# Nanobody mutations against a 2Fe-2S ferredoxin-type domain-containing protein

Target, a 2Fe-2S ferredoxin-type domain-containing protein: MKIVVADRDGVAHELDAVEGWRVMEIVRAHGVKLGAECGGSSVCGECRVRVAPEWQNKLHEPRDEELDRLDEHLAGDDERLSCQLIFSEELNGLTLSLPDAA

Starting nanobody, numbered sequentially along the chain: QVQLVESGGGLVQAGGSLRLSCAASGFTVDTKLMYWYRQAPGKEREWVAAIISIYGTTEYADSVKGRFTISRDNAKNTVYLQMNSLKPEDTAVYYCYVLMRSEYWGQGTQVTVSA

Co-folded model of the target and the binder:
């Protein structure tokens, strides 16, 4: 099973995914840099990813704490915290991109 | 300069077919997530199809599944949208799109499907 992550240059990578892992953990295990080492709490908001349009309607709605962190970072409507996404077979092929790293 | 140029739009009768092309320059499509979007008058722009060129993986909006096929020719640096069984509700401007460091949109090509 896999996820797809487009890096900040738009290059798409297929990453082997492990059921039950947080998406942040899958991305980090393949050496793709995310912002933070916050341990997967929704508190820091450093694990933001953009969700591809074909996947936006297939994810669980964010909890209030996740929404608060996304708002603090001025995140777009298509962004989620990857530490709050738990990989399962229903997410096989989940397609994400990395937000701007200004 | 990154540039996307769509072509192949036109007027077609319901049930007909069209093939759209998106010629890319300033980058290579081979490793990118490439999209077709469309925007009907008075509506928000919506995604239609996506392809990851190097893997050939495709996805479609529910409204076009089974009728539209996205494909690419990496040697020509071009992405295609084959549209079959066209309906009047497919009438829109069709845009090619890629996200790299910035969003890049083509100018669009008009598709009009008459009843």
């Amino acid at each position: 099973m896999k996820i797809v992550v487009a890096d900040r240059d738009g290059v798409a990578h297929e990453l082997d995914a492990v059921e039950g892992w947080r998406v942040m953990e899958i991305v980090r295990a393949h050496g793709v840099k995310l912002g933070a080492e916050c341990g997967g709490s929704s508190v820091c908001g450093e694990c933001r990813v953009r969700v591809a349009p074909e996947w936006q309607n297939k994810l669980h709605e964010p909890r209030d704490e996740e929404l608060d962190r996304l708002d603090e970072h001025l995140a777009g409507d298509d962004e989620r915290l990857s530490c709050q996404l738990i990989f399962s077979e229903e997410l096989n092929g989940l397609t994400l991109s990395l937000p701007d790293a200004a | 300069q990154v540039q996307l140029v769509e072509s192949g739009g036109g007027l077609v009768q319901a049930g007909g077919s069209l093939r759209l092309s998106c010629a890319a320059s300033g980058f290579t499509v081979d490793t990118k997530l490439m999209y077709w979007y469309r925007q009907a008058p008075g509506k928000e722009r919506e995604w239609v199809a996506a392809i990851i060129s190097i893997y050939g993986t495709t996805e479609y909006a529910d409204s076009v599944k089974g009728r539209f096929t996205i494909s690419r020719d990496n040697a020509k640096n071009t992405v295609y949208l084959q549209m079959n069984s066209l309906k009047p509700e497919d009438t829109a401007v069709y845009y090619c799109y890629v996200l790299m460091r910035s969003e890049y949109w083509g100018q669009g090509t008009q598709v009009t499907v008459s009843a």

Structures and outcomes alike come from a prediction model, with no lab measurement behind them.

## T31N/L33Y/S53G

T31N/L33Y/S53G is predicted to be highly unfavorable for binding. In the starting nanobody, CDR1 residue T31 forms a backbone hydrogen bond with target A12, and L33 rests on target A6 and T95. S53, in CDR2, has no steady contact. The variant cannot be placed reliably, and the three effects cannot be separated. The start remains the incumbent, the best design so far and the base for the next.

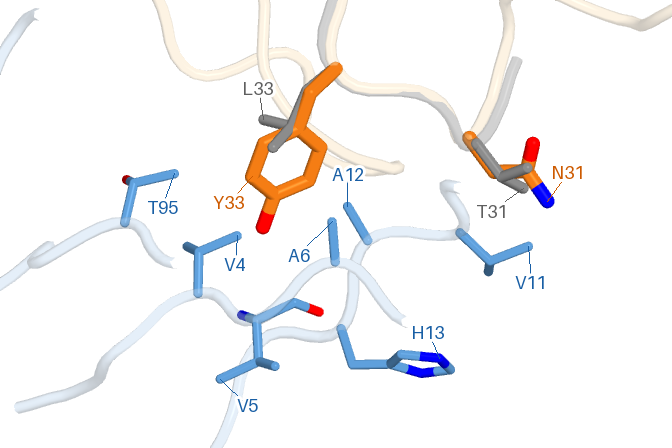
L33Y and T31N laid onto the earlier pose near target A6, A12 and T95, with old side chains gray, new ones orange and target residues blue. Dashes in these pictures mark polar contacts in a single prediction; the text counts only contacts that most of the models share.

## Y55D/T57H/E59Q

Y55D/T57H/E59Q severely impairs predicted binding. In CDR2, Y55 lies against target E14 and hydrogen-bonds to its backbone, T57 grazes the same residue, and E59 contacts target E54. No clear pose emerges. Replacing a ring with an acid beside a glutamate may trade packing for repulsion.

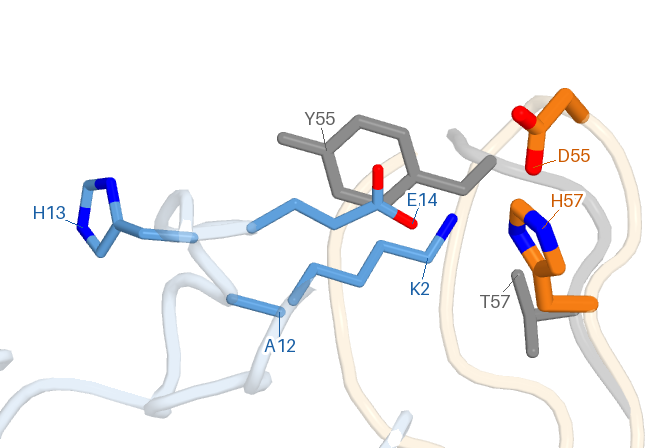
Y55D and T57H laid onto the earlier pose near target H13 and E14.

## T31I/Y97F/R101K

The T31I/Y97F/R101K variant is expected to bind much worse. Alongside T31's bond to target A12, it alters CDR3, where Y97 brushes target R50, and R101 makes a backbone bond with target R8 and a salt bridge with target D9. Lysine keeps the charge but lacks arginine's broad hydrogen-bonding head. Without a dependable pose, no mutation can be singled out.

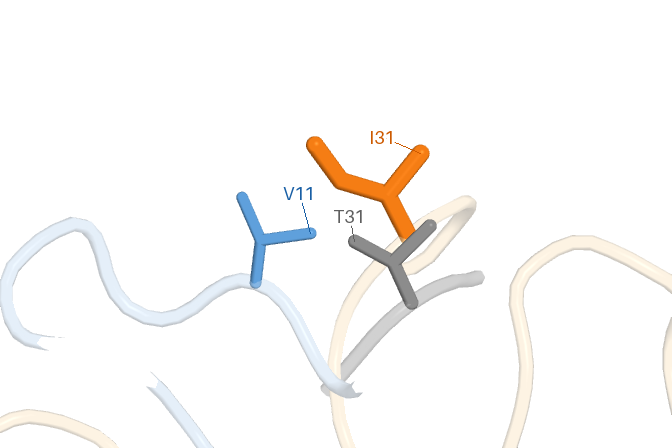
T31I beside target V11.

## S102R

Set against the incumbent, S102R is a weaker predicted binder. CDR3 residue S102 has no steady target contact, yet arginine here leaves the pose uncertain. The contacts do not explain the loss.

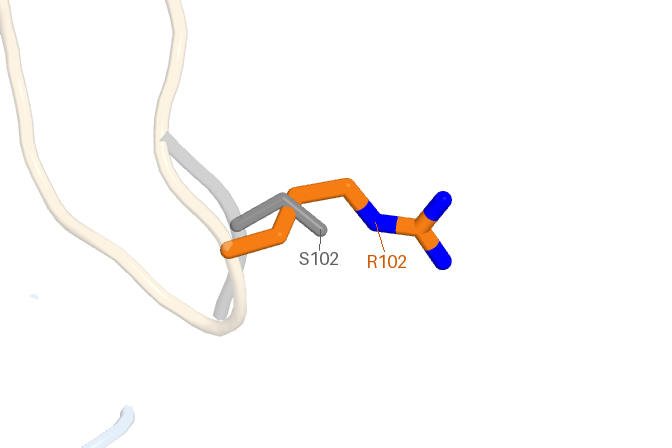
S102R, with no target residue close enough to draw.

## T31N/S53G/E103T

The T31N/S53G/E103T form is predicted to perform better than the incumbent, and takes its place. N31 retains the backbone bond to target A12 and adds packing on target V11, while G53 just reaches target A12. In CDR3, T103 gives up the salt bridge to target R50 and only skims target R50 and D78.

The pose shifts. L33 gains target V4, and framework Y37 meets target P53 and bonds to the backbone of target E54. Y35 and W47 leave target P53, and Y55 stops packing on target E14. The gain may reflect this reseating, though no mutation is isolated.

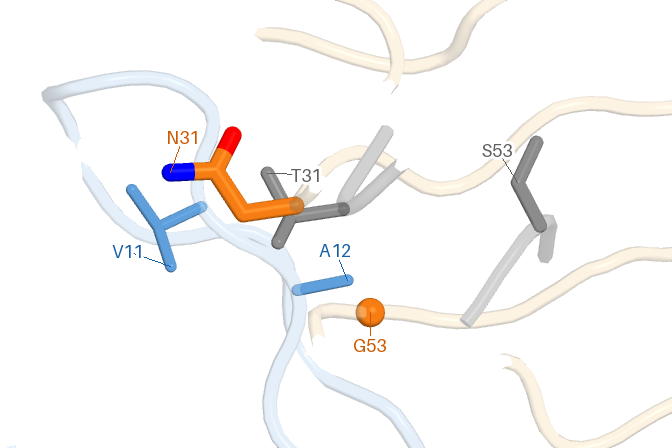
T31N and S53G beside target V11 and A12.

## N31L/L99E/R101W

N31L/L99E/R101W is computed to be strongly unfavorable for binding. In the new incumbent, CDR3 residue L99 nestles among target R50, A52, T95, L96 and S97. R101 bonds to the backbone of target R8 and forms a salt bridge with target D100. The variant has no reliable pose. Burying an acid and losing the arginine could both hurt, as could changing N31 beside target V11.

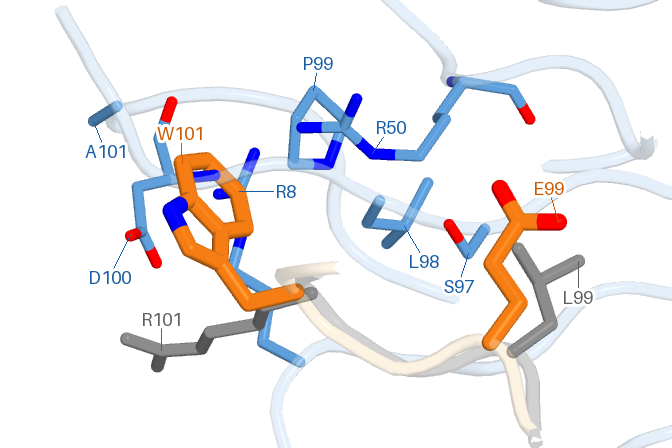
R101W and L99E laid onto the earlier pose near target R8, R50, S97 and D100.

## L33Y

L33Y sharply reduces predicted binding. L33 fits against target V4 and T95, and with tyrosine there the model finds no convincing pose. The larger ring may lack room among its present neighbors. This could also account for the first design, whose other two mutations are now in the incumbent.

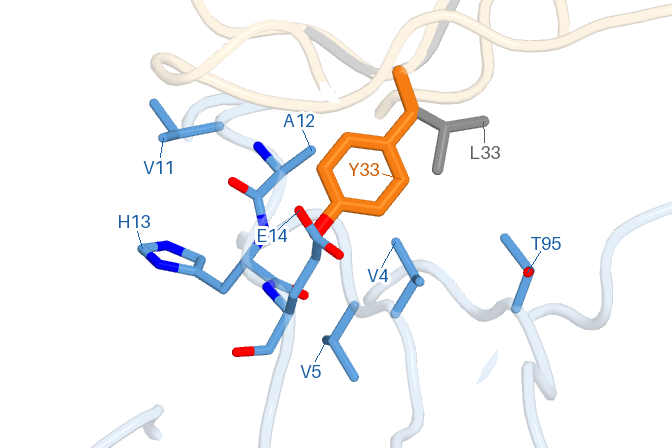
L33Y laid onto the earlier pose near target V4 and T95.

## M100L

The M100L variant is expected to bind worse. CDR3 residue M100 lies on target G10, and its backbone bonds to target S97. Leucine preserves the bond but loses the glycine contact, while L99 loses target A52. A shorter, branched chain may not reach the flat surface that glycine exposes.

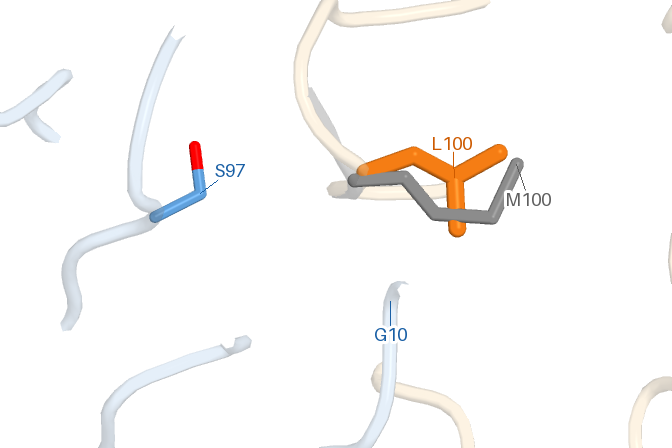
M100L beside target G10 and S97.

## K32I/L33D/R101Q

Compared with the incumbent, K32I/L33D/R101Q is a far weaker predicted binder. K32, in CDR1, normally rests on target G10. Aspartate at 33 brings charge to a site facing target V4, and glutamine at 101 cannot form the salt bridge to target D100. Any of the three could contribute to the loss of a defined pose.

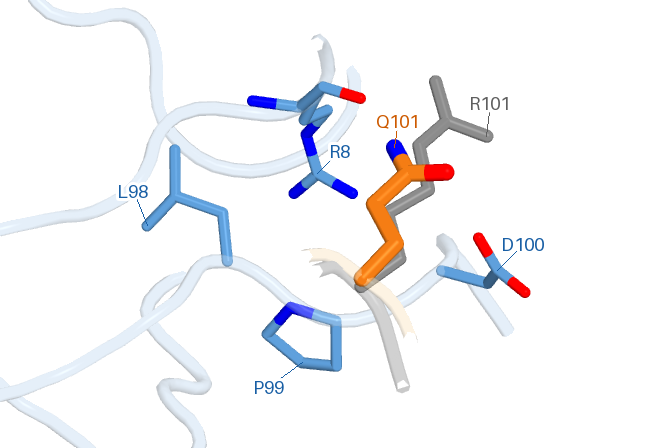
R101Q laid onto the earlier pose near target R8, P99 and D100.

## N31D/Y35R/L99G

The N31D/Y35R/L99G form is predicted to perform far below the incumbent. Y35, in CDR1, packs against target E54 and hydrogen-bonds to it. Arginine could in principle pair with that acid, but no trustworthy pose appears. Glycine removes L99's broad packing and aspartate adds charge beside target V11, so the cause is unresolved.

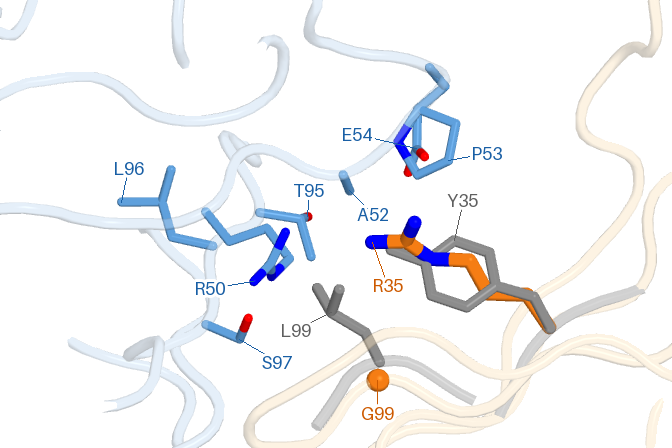
L99G and Y35R laid onto the earlier pose near target R50, E54 and T95.

## N31I

N31I is very unfavorable for predicted binding. N31 touches target V11 and pairs backbone to backbone with target A12. Isoleucine might seem a natural partner for valine, yet the pose becomes unreliable. Since threonine and asparagine both support the backbone pairing, the site may prefer a small, neutral polar residue.

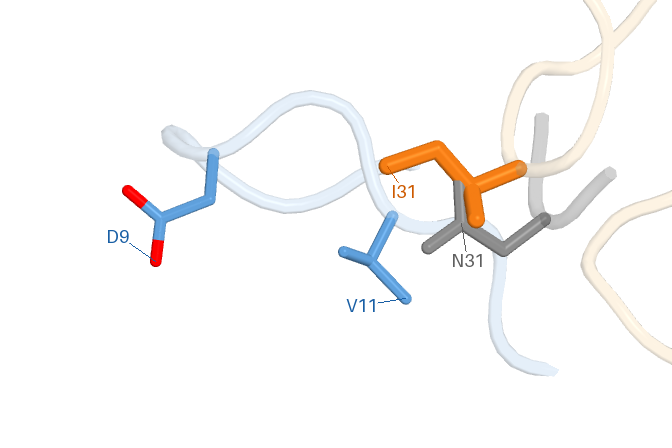
N31I beside target D9 and V11.

## Y35I/I52H/R101L

Y35I/I52H/R101L greatly weakens modelled binding, and no firm pose results. I35 and L101 lack the polar groups that bond to target E54, R8 and D100. In CDR2, a polar histidine replaces I52, which packs on target V4 and E14. Each change could be a poor chemical match.

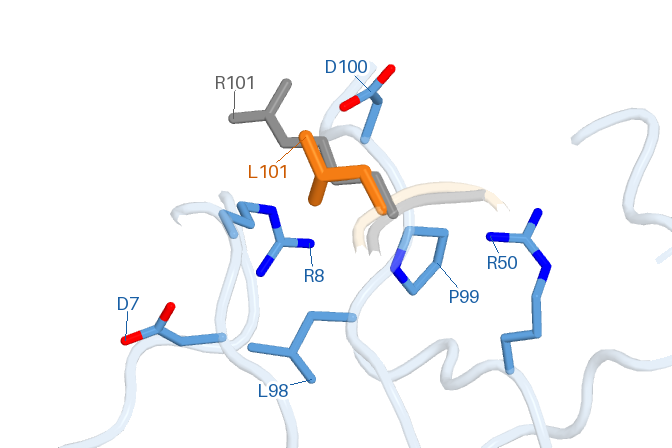
R101L near target R8, P99 and D100.

## M100F

The M100F variant is expected to bind less well. Phenylalanine covers target D9 and G10, but the backbone bond to target S97 disappears, and L99 again loses target A52. Taken with M100L, this suggests that flexible methionine allows both the packing and the bond, whereas each substitute keeps only one.

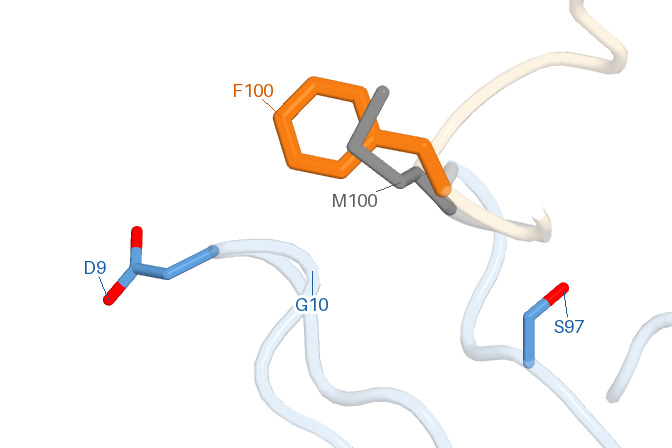
M100F beside target D9, G10 and S97.

## G53S/M100L/T103F

Next to the incumbent, G53S/M100L/T103F is a much weaker predicted binder, with no settled pose. M100L alone causes a smaller loss, which implicates the other mutations or the combination. G53 only brushes target A12, and T103 target R50 and D78, so both sites may be sensitive to added bulk.

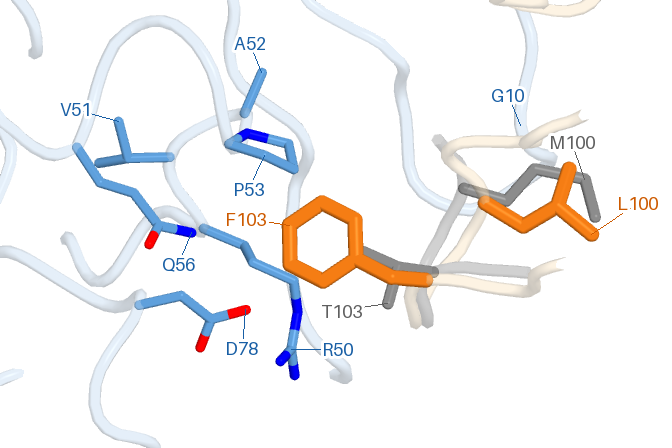
T103F and M100L near target G10, R50 and D78.

## G53R/E59N/T103D

The G53R/E59N/T103D form is computed to fare far worse than the incumbent. N59 cannot keep E59's salt bridge to target K2, R53 adds bulk near target A12, and D103 brings an acid toward target D78 as well as R50. The pose is too uncertain to show which matters.

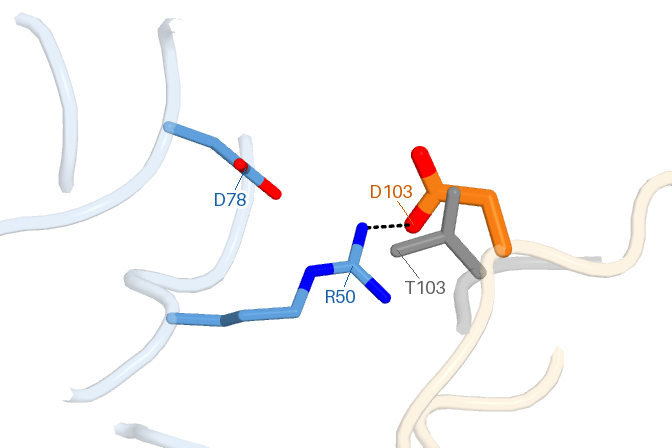
T103D beside target R50 and D78.

## K32Q/I52P/S102V

K32Q/I52P/S102V is predicted to be highly unfavorable for binding, and yields no credible pose. It alters K32 on target G10, I52 on target V4 and E14, and S102 at the fringe of target R50. Proline may distort the start of CDR2, though its effect is not isolated.

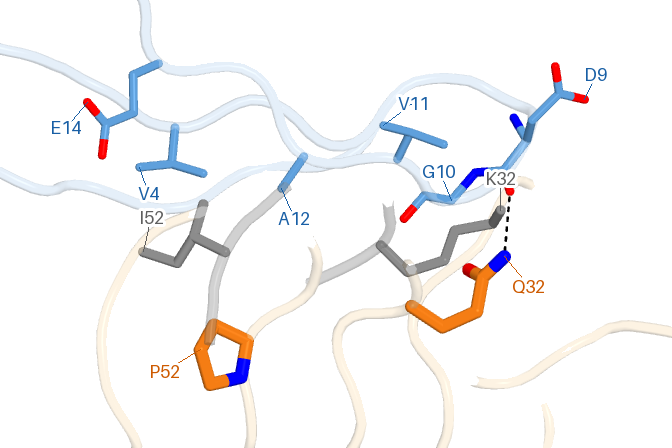
K32Q and I52P near target V4, G10 and E14.

## Y97F

Y97F greatly improves predicted binding and becomes the incumbent. Both rings pack on target P53, and the only other contact change is the loss of Y37's bond to the backbone of target E54. The contacts do not explain so large a gain. One possibility is that the hydroxyl is costly to bury near the proline. Y97F also appears in the third design, where a different background and different partners give the opposite outcome.

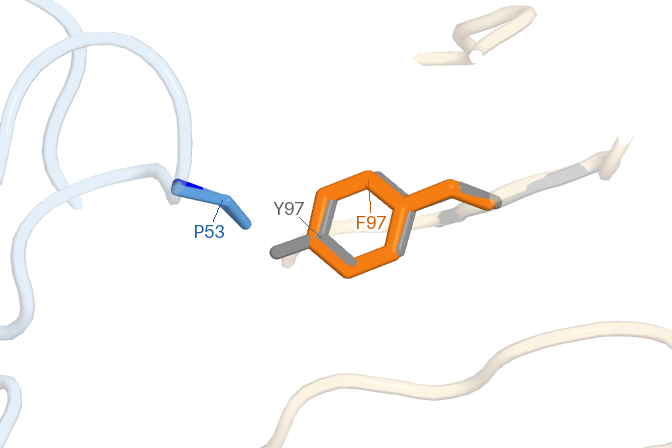
Y97F against target P53.

## L33Y/Y35S/I54S

The L33Y/Y35S/I54S variant is expected to bind better, and is the new incumbent. Y33 gives up target V4, stays on target T95 and adds a hydrogen bond to target E54. Y35, which by now bonds to target T95, becomes a serine with no steady contact. CDR2 position 54 has none before or after. Elsewhere, an unfavorable approach of E59 to target E14 disappears, as does L99's contact with target A52.

Shrinking residue 35 plausibly makes room for the ring at 33, which would explain the earlier L33Y results. However, I54S and the F97 background could also contribute.

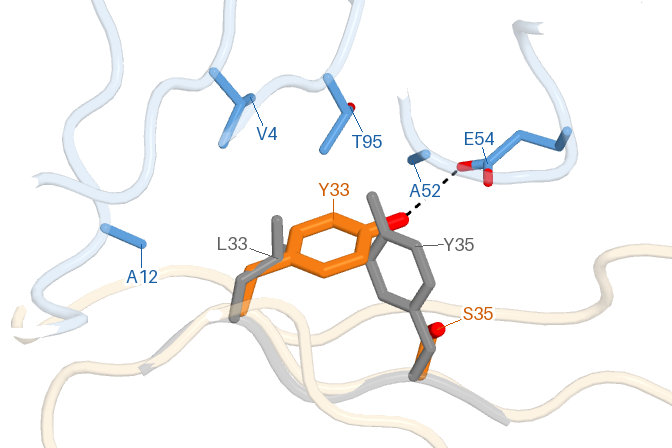
L33Y and Y35S near target V4, E54 and T95.

## I52R/G53L/S102G

Measured against the incumbent in the model, I52R/G53L/S102G is a far weaker predicted binder. R52 stays on target V4 and gains a salt bridge to target E14, L53 packs on target A12, and G102 skims target R50 as serine does. However, T57 loses its hydrogen bond and packing with target E14, and E59 loses its salt bridge to target K2. The bulkier CDR2 residues appear to displace contacts worth more than those they add.

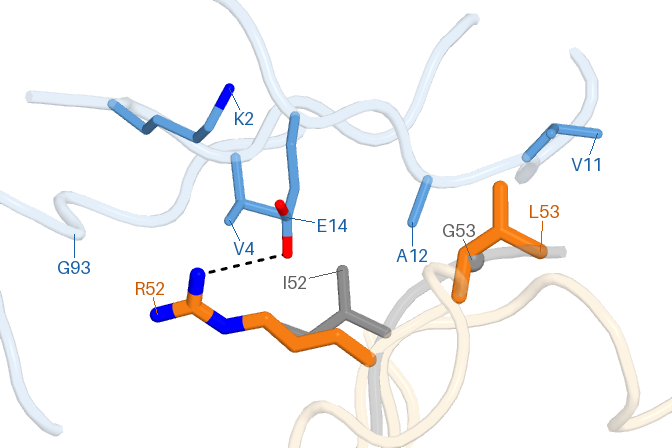
I52R and G53L near target K2, V4, A12 and E14.

## What the predictions favor

The best design carries T31N/L33Y/Y35S/S53G/I54S/Y97F/E103T. It has a confidently modelled interface and is predicted to bind far better than the start.

Final sequence: QVQLVESGGGLVQAGGSLRLSCAASGFTVDNKYMSWYRQAPGKEREWVAAIIGSYGTTEYADSVKGRFTISRDNAKNTVYLQMNSLKPEDTAVYYCFVLMRSTYWGQGTQVTVSA

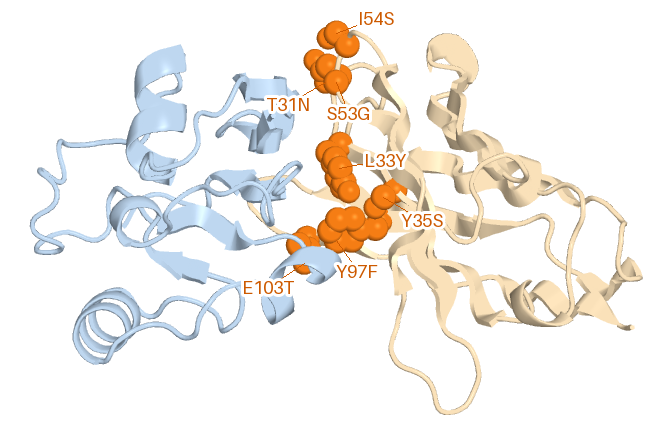
The final complex, with the target pale blue, the nanobody pale orange and side chains that differ from the start as orange spheres.

Along target G10 to A12, the predictions favor a small, neutral polar residue at binder position 31 that keeps the backbone pairing, with K32 and a flexible M100 over the glycine. CDR3 retains hydrophobic L99 against target T95 to S97, and R101 reaching target R8 and P99.

Target P53 and E54 suit aromatic side chains. F97, Y37 and W105 surround the proline, while W47 packs on the glutamate and the hydroxyls of Y33 and Y37 bond to it. In CDR2, the favored set is I52 on target V4, a compact G53, T57 bonded to target E14 and an acidic E59 paired with target K2.

The predictions argue against isoleucine at 31, leucine or phenylalanine at 100, arginine at 102, and tyrosine at 33 while 35 is still tyrosine. Replacing L99 or R101, or enlarging 52 and 53, also fares poorly, though only combinations test these. An added salt bridge is no guarantee of better predicted binding when neighboring contacts are lost.